User: The target is the energy transducer TonB from Desulfovibrio sp.: MEAPDTTVGGGGLNDVYMGQVMLAVRPNWSFTSATRLNLVCVVRVKVNLQGEVEKVDVTQSSGNAQYDSSAANAIWRTSRAGAFPPPPSEQYTELDLVFTLNELMGR
The starting nanobody, numbered sequentially along its chain, is: QVQLQESGGGLVQAGGSLRLSCAASGNTDSILSMGWYRQAPGKERELVAGITINGIIKYADSVKGRFTISRDNAKNTVYLQMNSLKPEDTAVYYCAVRKLINPPLSRLRDYWGQGTQVTVSS

Structure prediction before any mutation:
């Protein structure tokens, strides 16, 4: 059910950790398309406290299967390379990562 | 931050139709999806229909073919056309919006309307 983010004092840590995750994932992401659409997908990631990714689910599709797969693959590659940052606590072991094409492309 | 205004609920005979509307106002930047949930007494809230920023639509199996979701992006308004209504569709219907609140981070926040009652009599 919907609730506001209640992570008090952890908001800064949440922002830092999520930023570290995307910085680690971005180099493993690739997608080539002529589309002008700003494709957006949301991927739920389960990761253990050692930084090993256990599950990757696309929970909101962009409508483009290759784009959705590119996001999931980037996460798996990051984990297999040992580069996925370990969560700072158990409350960060399930993440919703938003892949916005324009942002990833720097446009 | 986001206010949701629902309308269109009411009492209708089985086989009838209703059209629900939900207008989002306030800080509507970075809305990723909008949709409708429903909750009957003693039951868990369930998704009825949703539409994403990329226009991807999902329906609950129980309403597929009878309900149609649509969105007016200019007005940040989502609609639910409900046809061939059945008594089992009786519930409080909630508009919901999912928004990204701290780009580029993946913090998602859900906003909910107050709900509108739909009652389908046999």
């Amino acid at each position: 059910m919907e609730a506001p983010d209640t992570t008090v004092g952890g908001g800064g840590l949440n922002d830092v950790y999520m930023g570290q995750v995307m910085l680690a994932v971005r180099p493993n992401w690739s997608f080539t398309s002529a589309t002008r659409l700003n494709l957006v997908c949301v991927v739920r990631v389960k990761v253990n406290l050692q930084g090993e990714v256990e599950k990757v689910d696309v929970t909101q599709s962009s409508g483009n299967a290759q784009y959705d797969s590119s996001a999931a693959n980037a996460i798996w590659r990051t984990s297999r390379a040992g580069a996925f940052p370990p969560p700072p606590s158990e409350q960060y072991t399930e993440l919703d990562l938003v892949f916005t094409l324009n942002e990833l492309m720097g446009r | 931050q986001v206010q949701l205004q629902e309308s269109g609920g009411g009492l209708v005979q089985a086989g009838g139709s209703l059209r629900l509307s939900c207008a989002a106002s306030g800080n509507t930047d970075s809305i990723l999806s909008m949709g409708w949930y429903r909750q009957a007494p003693g039951k868990e809230r369930e998704l009825v229909a949703g539409i994403t920023i990329n226009g991807i639509i999902k329906y609950a199996d129980s309403v597929k073919g009878r309900f149609t979701i649509s969105r007016d992006n200019a007005k940040n308004t989502v609609y639910l056309q409900m046809n061939s209504l059945k008594p089992e569709d009786t519930a409080v219907y909630y508009c919901a919006v999912r928004k990204l609140i701290n780009p580029p981070l993946s913090r998602l926040r859900d906003y909910w309307g107050q709900g509108t009652q739909v009652t389908v009599s046999s």

Expert: All structures and binding outcomes here come from computation, not from measurement.

User: What do I56V and L105K do to the nanobody?

Expert: I56 in CDR2 rests against the target's S62 and G63, and L105 in CDR3 against its helical residues D15 and M18. With both mutations, predicted binding is improved, and this becomes the working design. V56 only grazes the target's S61–G63 loop, while K105 contacts D15 but not M18. A positive charge may suit that aspartate, though neither mutation is tested alone.

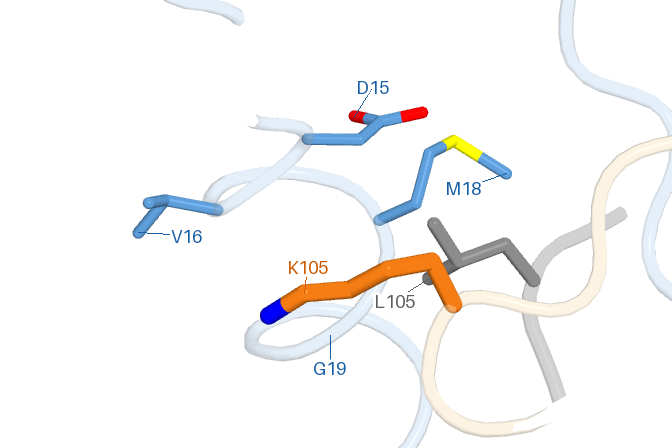
L105K is shown near target D15, M18 and G19, with the old side chain gray, the new one orange and target residues blue. Each close-up shows one of several predicted models, with close polar atoms joined by dashes; the discussion ignores those that don't recur across predictions.

User: What about T52D?

Expert: T52 in CDR2 lies against the target's strand residue Q60. Predicted binding is much weaker, and the model cannot place the variant reliably. Aspartate lacks threonine's methyl group and adds a charge that is probably costly to bury here.

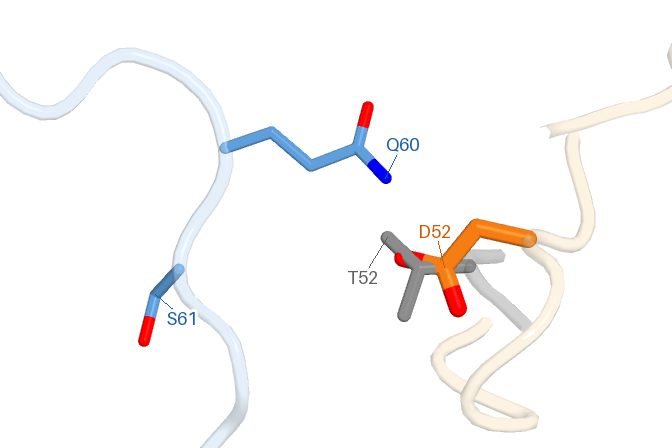
T52D is shown with target Q60 and S61.

User: Suppose S33V, L108M and D110E go in together.

Expert: S33 in CDR1 brushes target M1 and Q60. In CDR3, L108 contacts target D96 and V98, while D110 touches P4 and hydrogen-bonds to the D5 backbone. The variant is far inferior by the score and has no dependable pose. All three side chains grow, so crowding is plausible, but no single mutation can be blamed.

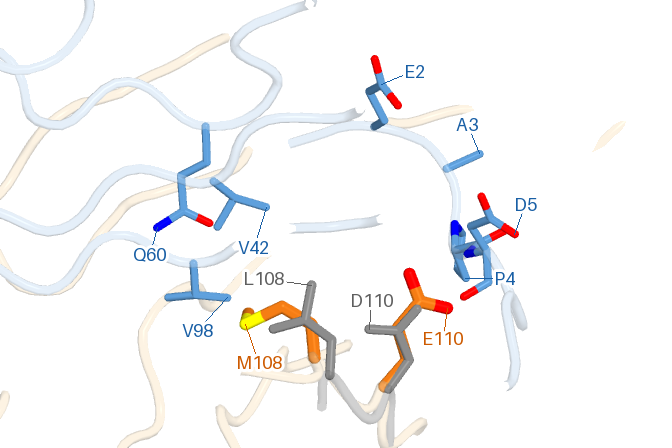
L108M and D110E, overlaid on the earlier design's pose, appear with target P4, D5 and V98.

User: How do S33M, K58I and K105Q fare?

Expert: S33 lightly touches target M1 and Q60, K58 in CDR2 grazes M1, and K105 sits against D15. By the model, this variant is less likely to bind. The nanobody shifts: M33 skims Q60, I58 makes no lasting contact, and Q105 lies against M18 instead of D15. Removing two positive charges may hurt near these acidic target residues, but the three effects cannot be separated.

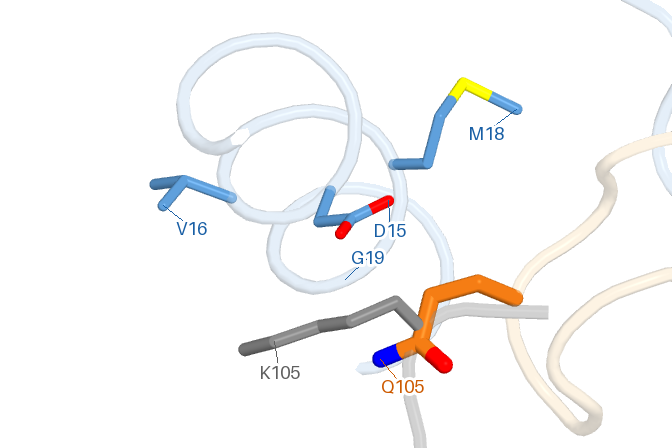
K105Q is shown with target D15, M18 and G19.

User: And S106R?

Expert: In the working design, S106 in CDR3 only just reaches target D96. Predicted binding is essentially unchanged, so serine stays. R106 does form a salt bridge with target E103, but the cost of desolvating and immobilizing a long charged side chain may cancel the gain.

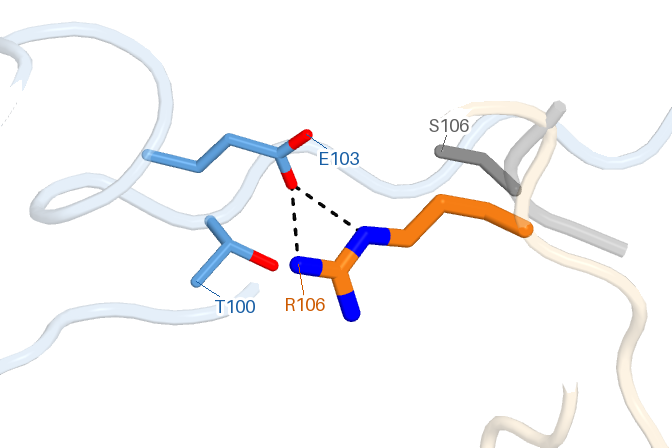
S106R is shown with target T100 and E103.

User: What happens with N54V?

Expert: N54 in CDR2 hydrogen-bonds to the backbone of target N38 and V40 and nestles against L39 and S62. Predicted binding is sharply reduced, and no trustworthy pose emerges. Valine's side chain cannot hydrogen-bond, which suggests that asparagine's amide anchors this loop to the target.

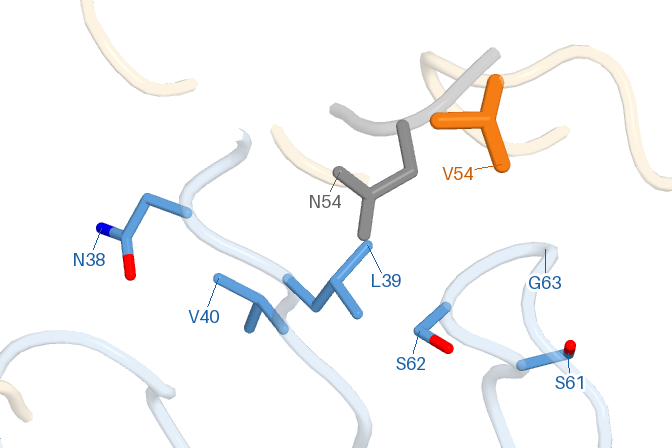
N54V is shown among target N38, L39, V40 and S62.

User: Take T52S, I53L and R107V as a set.

Expert: T52 contacts target Q60, I53 contacts V40, and R107 in CDR3 makes a salt bridge with D15. The set leaves predicted binding much weaker. S52 and L53 keep the same partners and the nanobody's V56 now leans on S61, but V107 hardly reaches D15. The lost salt bridge is the most visible suspect, although subtler changes in CDR2 fit could contribute.

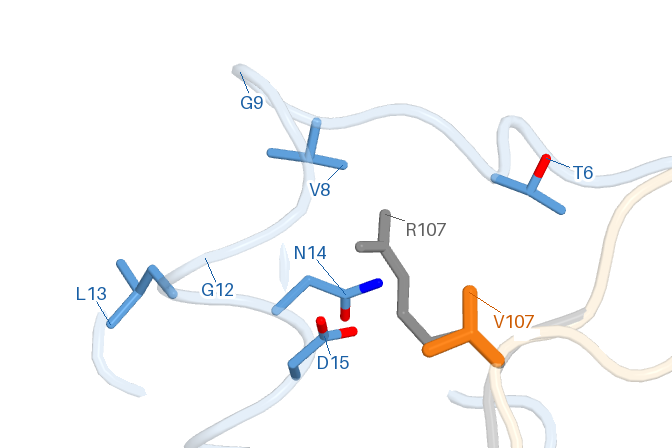
R107V is shown with target G12, N14 and D15.

User: What of M34H, N54T and R98K?

Expert: M34 in CDR1 grazes target M1, N54 holds the N38 and V40 backbone, and R98 in CDR3 skims A3, P4 and D5. The model rates this variant far less likely to bind and finds no convincing placement. Threonine may be too short to reproduce asparagine's hydrogen bonds, though the other mutations could matter too.

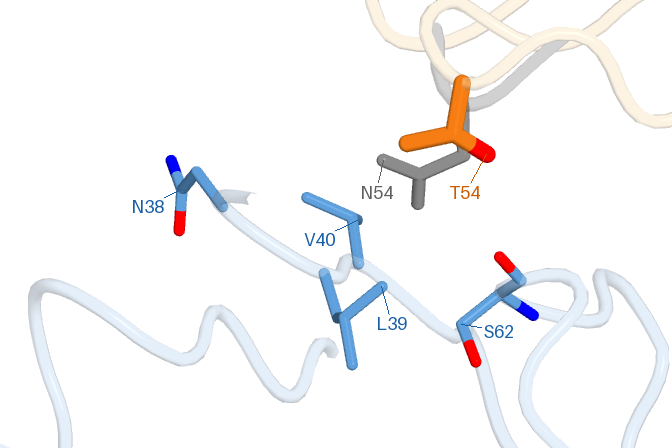
N54T, overlaid on the earlier design's pose, appears with target N38, L39, V40 and S62.

User: How about L32I with R98N?

Expert: L32 in CDR1 contacts target V40 and V98, and makes a backbone hydrogen bond with Q60. R98 brushes A3 to D5. By the score, the pair is far inferior. I32 retains only V40. N98 and S33 now hydrogen-bond to target Q60, but T52 loses Q60 and N54 loses S62. The new polar contacts apparently fail to repay the disturbed packing, whichever mutation causes it.

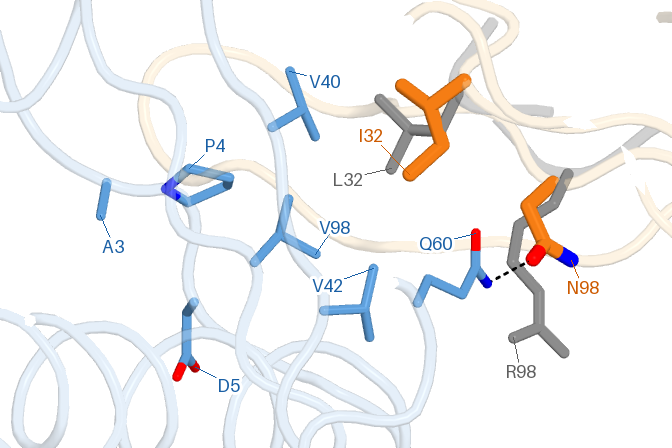
L32I and R98N are shown with target D5, V40, Q60 and V98.

User: And the combination L32S, T52Q and V56H?

Expert: L32 lies across the target's V40 and V98 and bonds with Q60, T52 also touches Q60, and V56 skims the S61–G63 loop. Predicted binding is greatly reduced, with no reliable pose. Serine gives up leucine's hydrophobic surface, while glutamine and histidine add bulk to CDR2; any of these could be responsible.

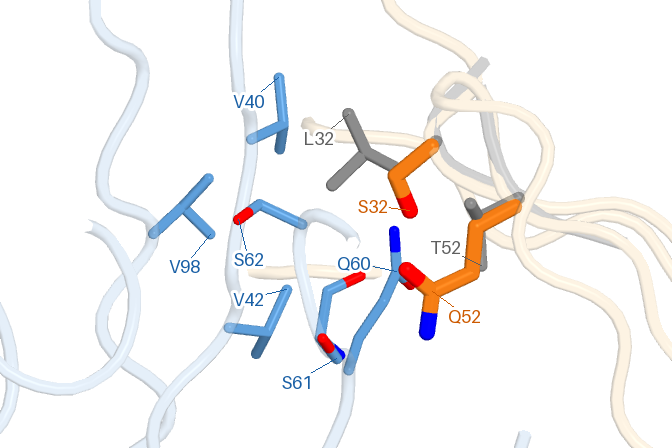
T52Q and L32S, overlaid on the earlier design's pose, appear with target V40, Q60 and V98.

User: What does P104A do?

Expert: P104 in CDR3 has no lasting contact with the target. Predicted binding is stronger, and the variant becomes the working design. The pose shifts, with A104 lightly touching target M18, G19, M22 and E103. The nanobody's P103 now meets target E103, and S106 lies against L97 and hydrogen-bonds to the V98 backbone, although L108 leaves D96. Removing proline's ring probably frees CDR3 to settle along the target strand.

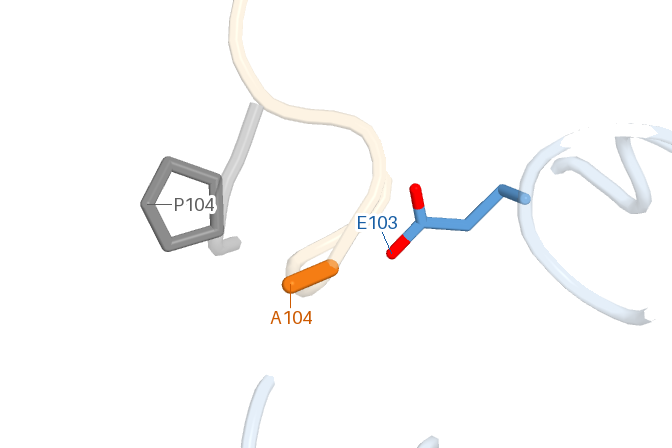
P104A is shown with target E103.

User: From there, what about I51L, N54T and A104S?

Expert: I51 in CDR2 makes no steady contact, N54 bonds to the target's N38 and V40 backbone, and A104 grazes M18, G19, M22 and E103. This variant is far less likely to bind, by the model. L51 remains off the target and S104 touches it only lightly. T54 bonds to the S62 backbone instead, and I53 loses V40. That again points to asparagine as an anchor, without isolating it.

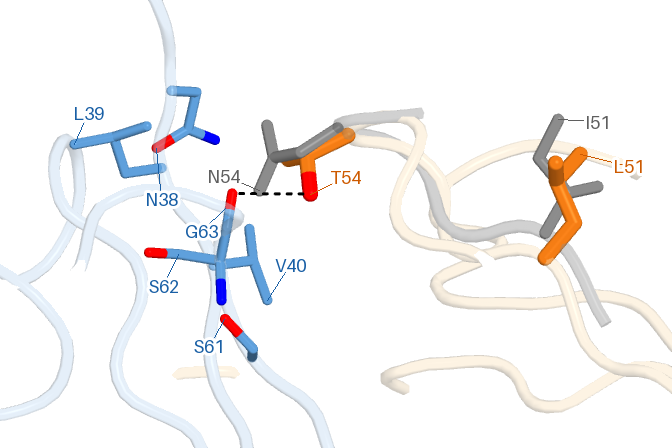
N54T and I51L are shown with target N38, V40 and S62.

User: What if N54Q is paired with S106D?

Expert: N54 grips the target backbone at N38 and V40, while S106 contacts L97 and V98 and bonds to the V98 backbone. Predicted binding is far weaker, and the pose is uncertain. Glutamine keeps the amide but may overshoot its partners, and aspartate brings negative charge near target E103. Either could explain the loss.

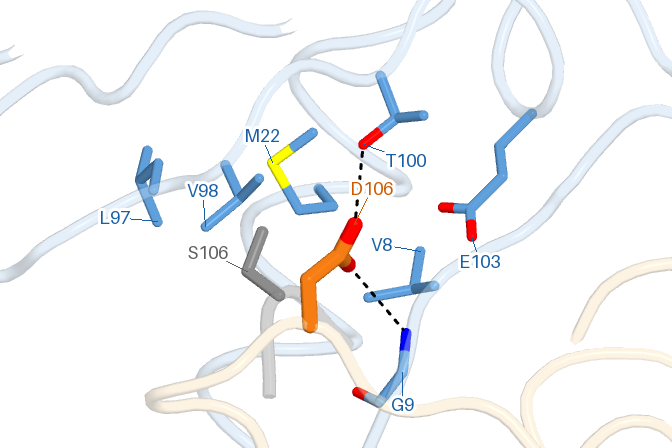
S106D is shown with target L97, V98 and E103.

User: And R98G on its own?

Expert: The nanobody's R98 only brushes target D5 and V42. The mutation greatly reduces predicted binding, and the model settles on no pose. Such faint contacts do not explain this. Arginine may support the base of CDR3 or attract the target's acidic N-terminal stretch, whereas glycine would loosen the loop.

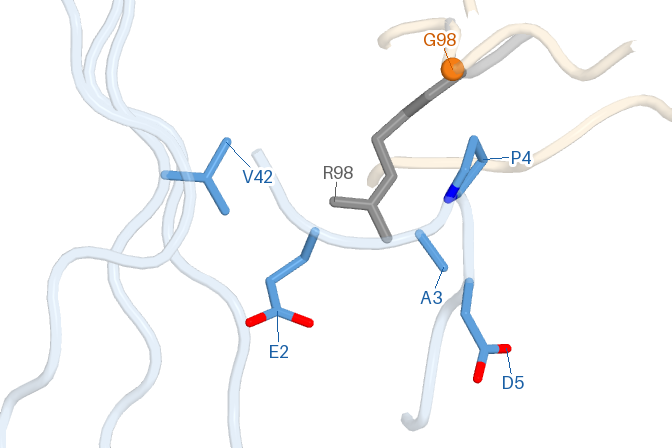
R98G, overlaid on the earlier design's pose, appears with target E2, D5 and V42.

User: How do S30R, K105V and R107K turn out?

Expert: S30 in CDR1 has no persistent contact, K105 rests on target D15, and R107 by now only grazes G10 and D15. The variant is superior by the score and becomes the working design. R30 stays off the target, V105 contacts both D15 and M18, and K107 makes a salt bridge with D15. The two CDR3 residues plausibly divide the work of covering the helix and pairing with its charge, but the credit belongs to the whole set.

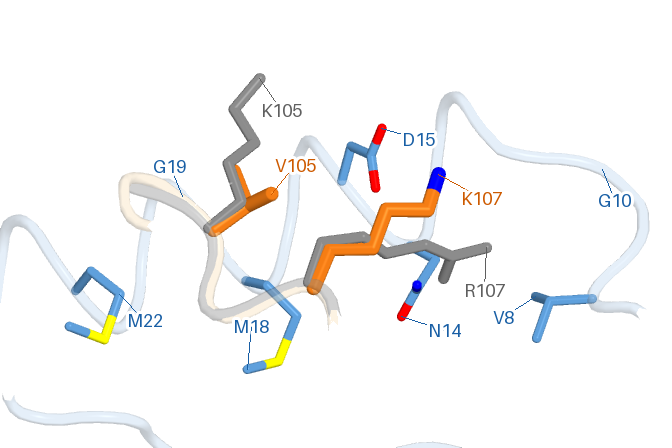
K105V and R107K are shown with target G10, D15 and M18.

User: What about M34F and L108I?

Expert: M34 now makes no steady target contact, and L108 sits on target V98. Predicted binding is about the same, so neither mutation is kept. F34 remains away from the target and I108 still covers V98, although L32 loses V40. Position 108 seems to accept either branched hydrophobic residue.

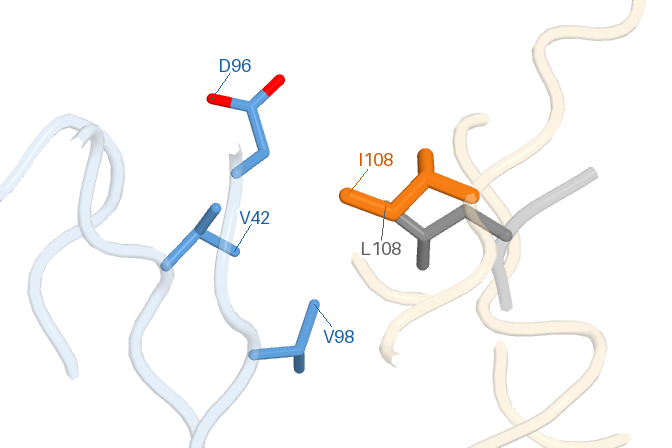
L108I is shown with target V42, D96 and V98.

User: And D110A?

Expert: D110 now only skims target P4 and D5. Predicted binding is effectively unchanged, and aspartate is retained. A110 grazes E2, A3 and D5, suggesting that this peripheral position does not need its charge.

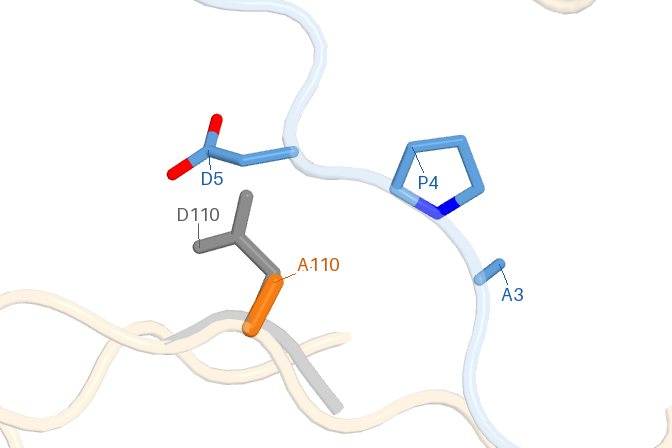
D110A is shown with target A3, P4 and D5.

User: Which design comes out best, and what does this target want from a binder?

Expert: The best carries S30R, I56V, P104A, L105V and R107K. Its predicted binding is much stronger than the starting nanobody's, and its interface is modelled with confidence: QVQLQESGGGLVQAGGSLRLSCAASGNTDRILSMGWYRQAPGKERELVAGITINGVIKYADSVKGRFTISRDNAKNTVYLQMNSLKPEDTAVYYCAVRKLINPAVSKLRDYWGQGTQVTVSS

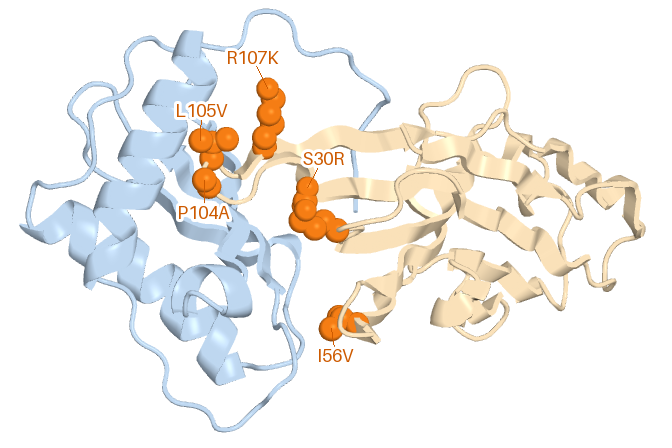
The final complex shows the target in pale blue, the nanobody in pale orange and side chains that differ from the start as orange spheres.

The predictions favor hydrophobic side chains over the target's strands: nanobody L32 and I53 on V40, and L32, L100 and L108 on V98. They favor asparagine at 54 for bonding to the target's N38 and V40 backbone, since every variant replacing it fares much worse, and small, uncharged threonine at 52 against Q60.

In CDR3, the favored arrangement has alanine rather than proline at 104, serine at 106 along target L97 and V98, valine at 105 against D15 and M18, and a positive residue at 107 paired with D15. The support for those choices at 105 and 107 comes only from combined mutations.

The clearest things to avoid, by the model, are aspartate at 52, valine at 54 and glycine at 98, each very damaging alone. An extra salt bridge from 106 to target E103 brings no predicted gain in the background tested.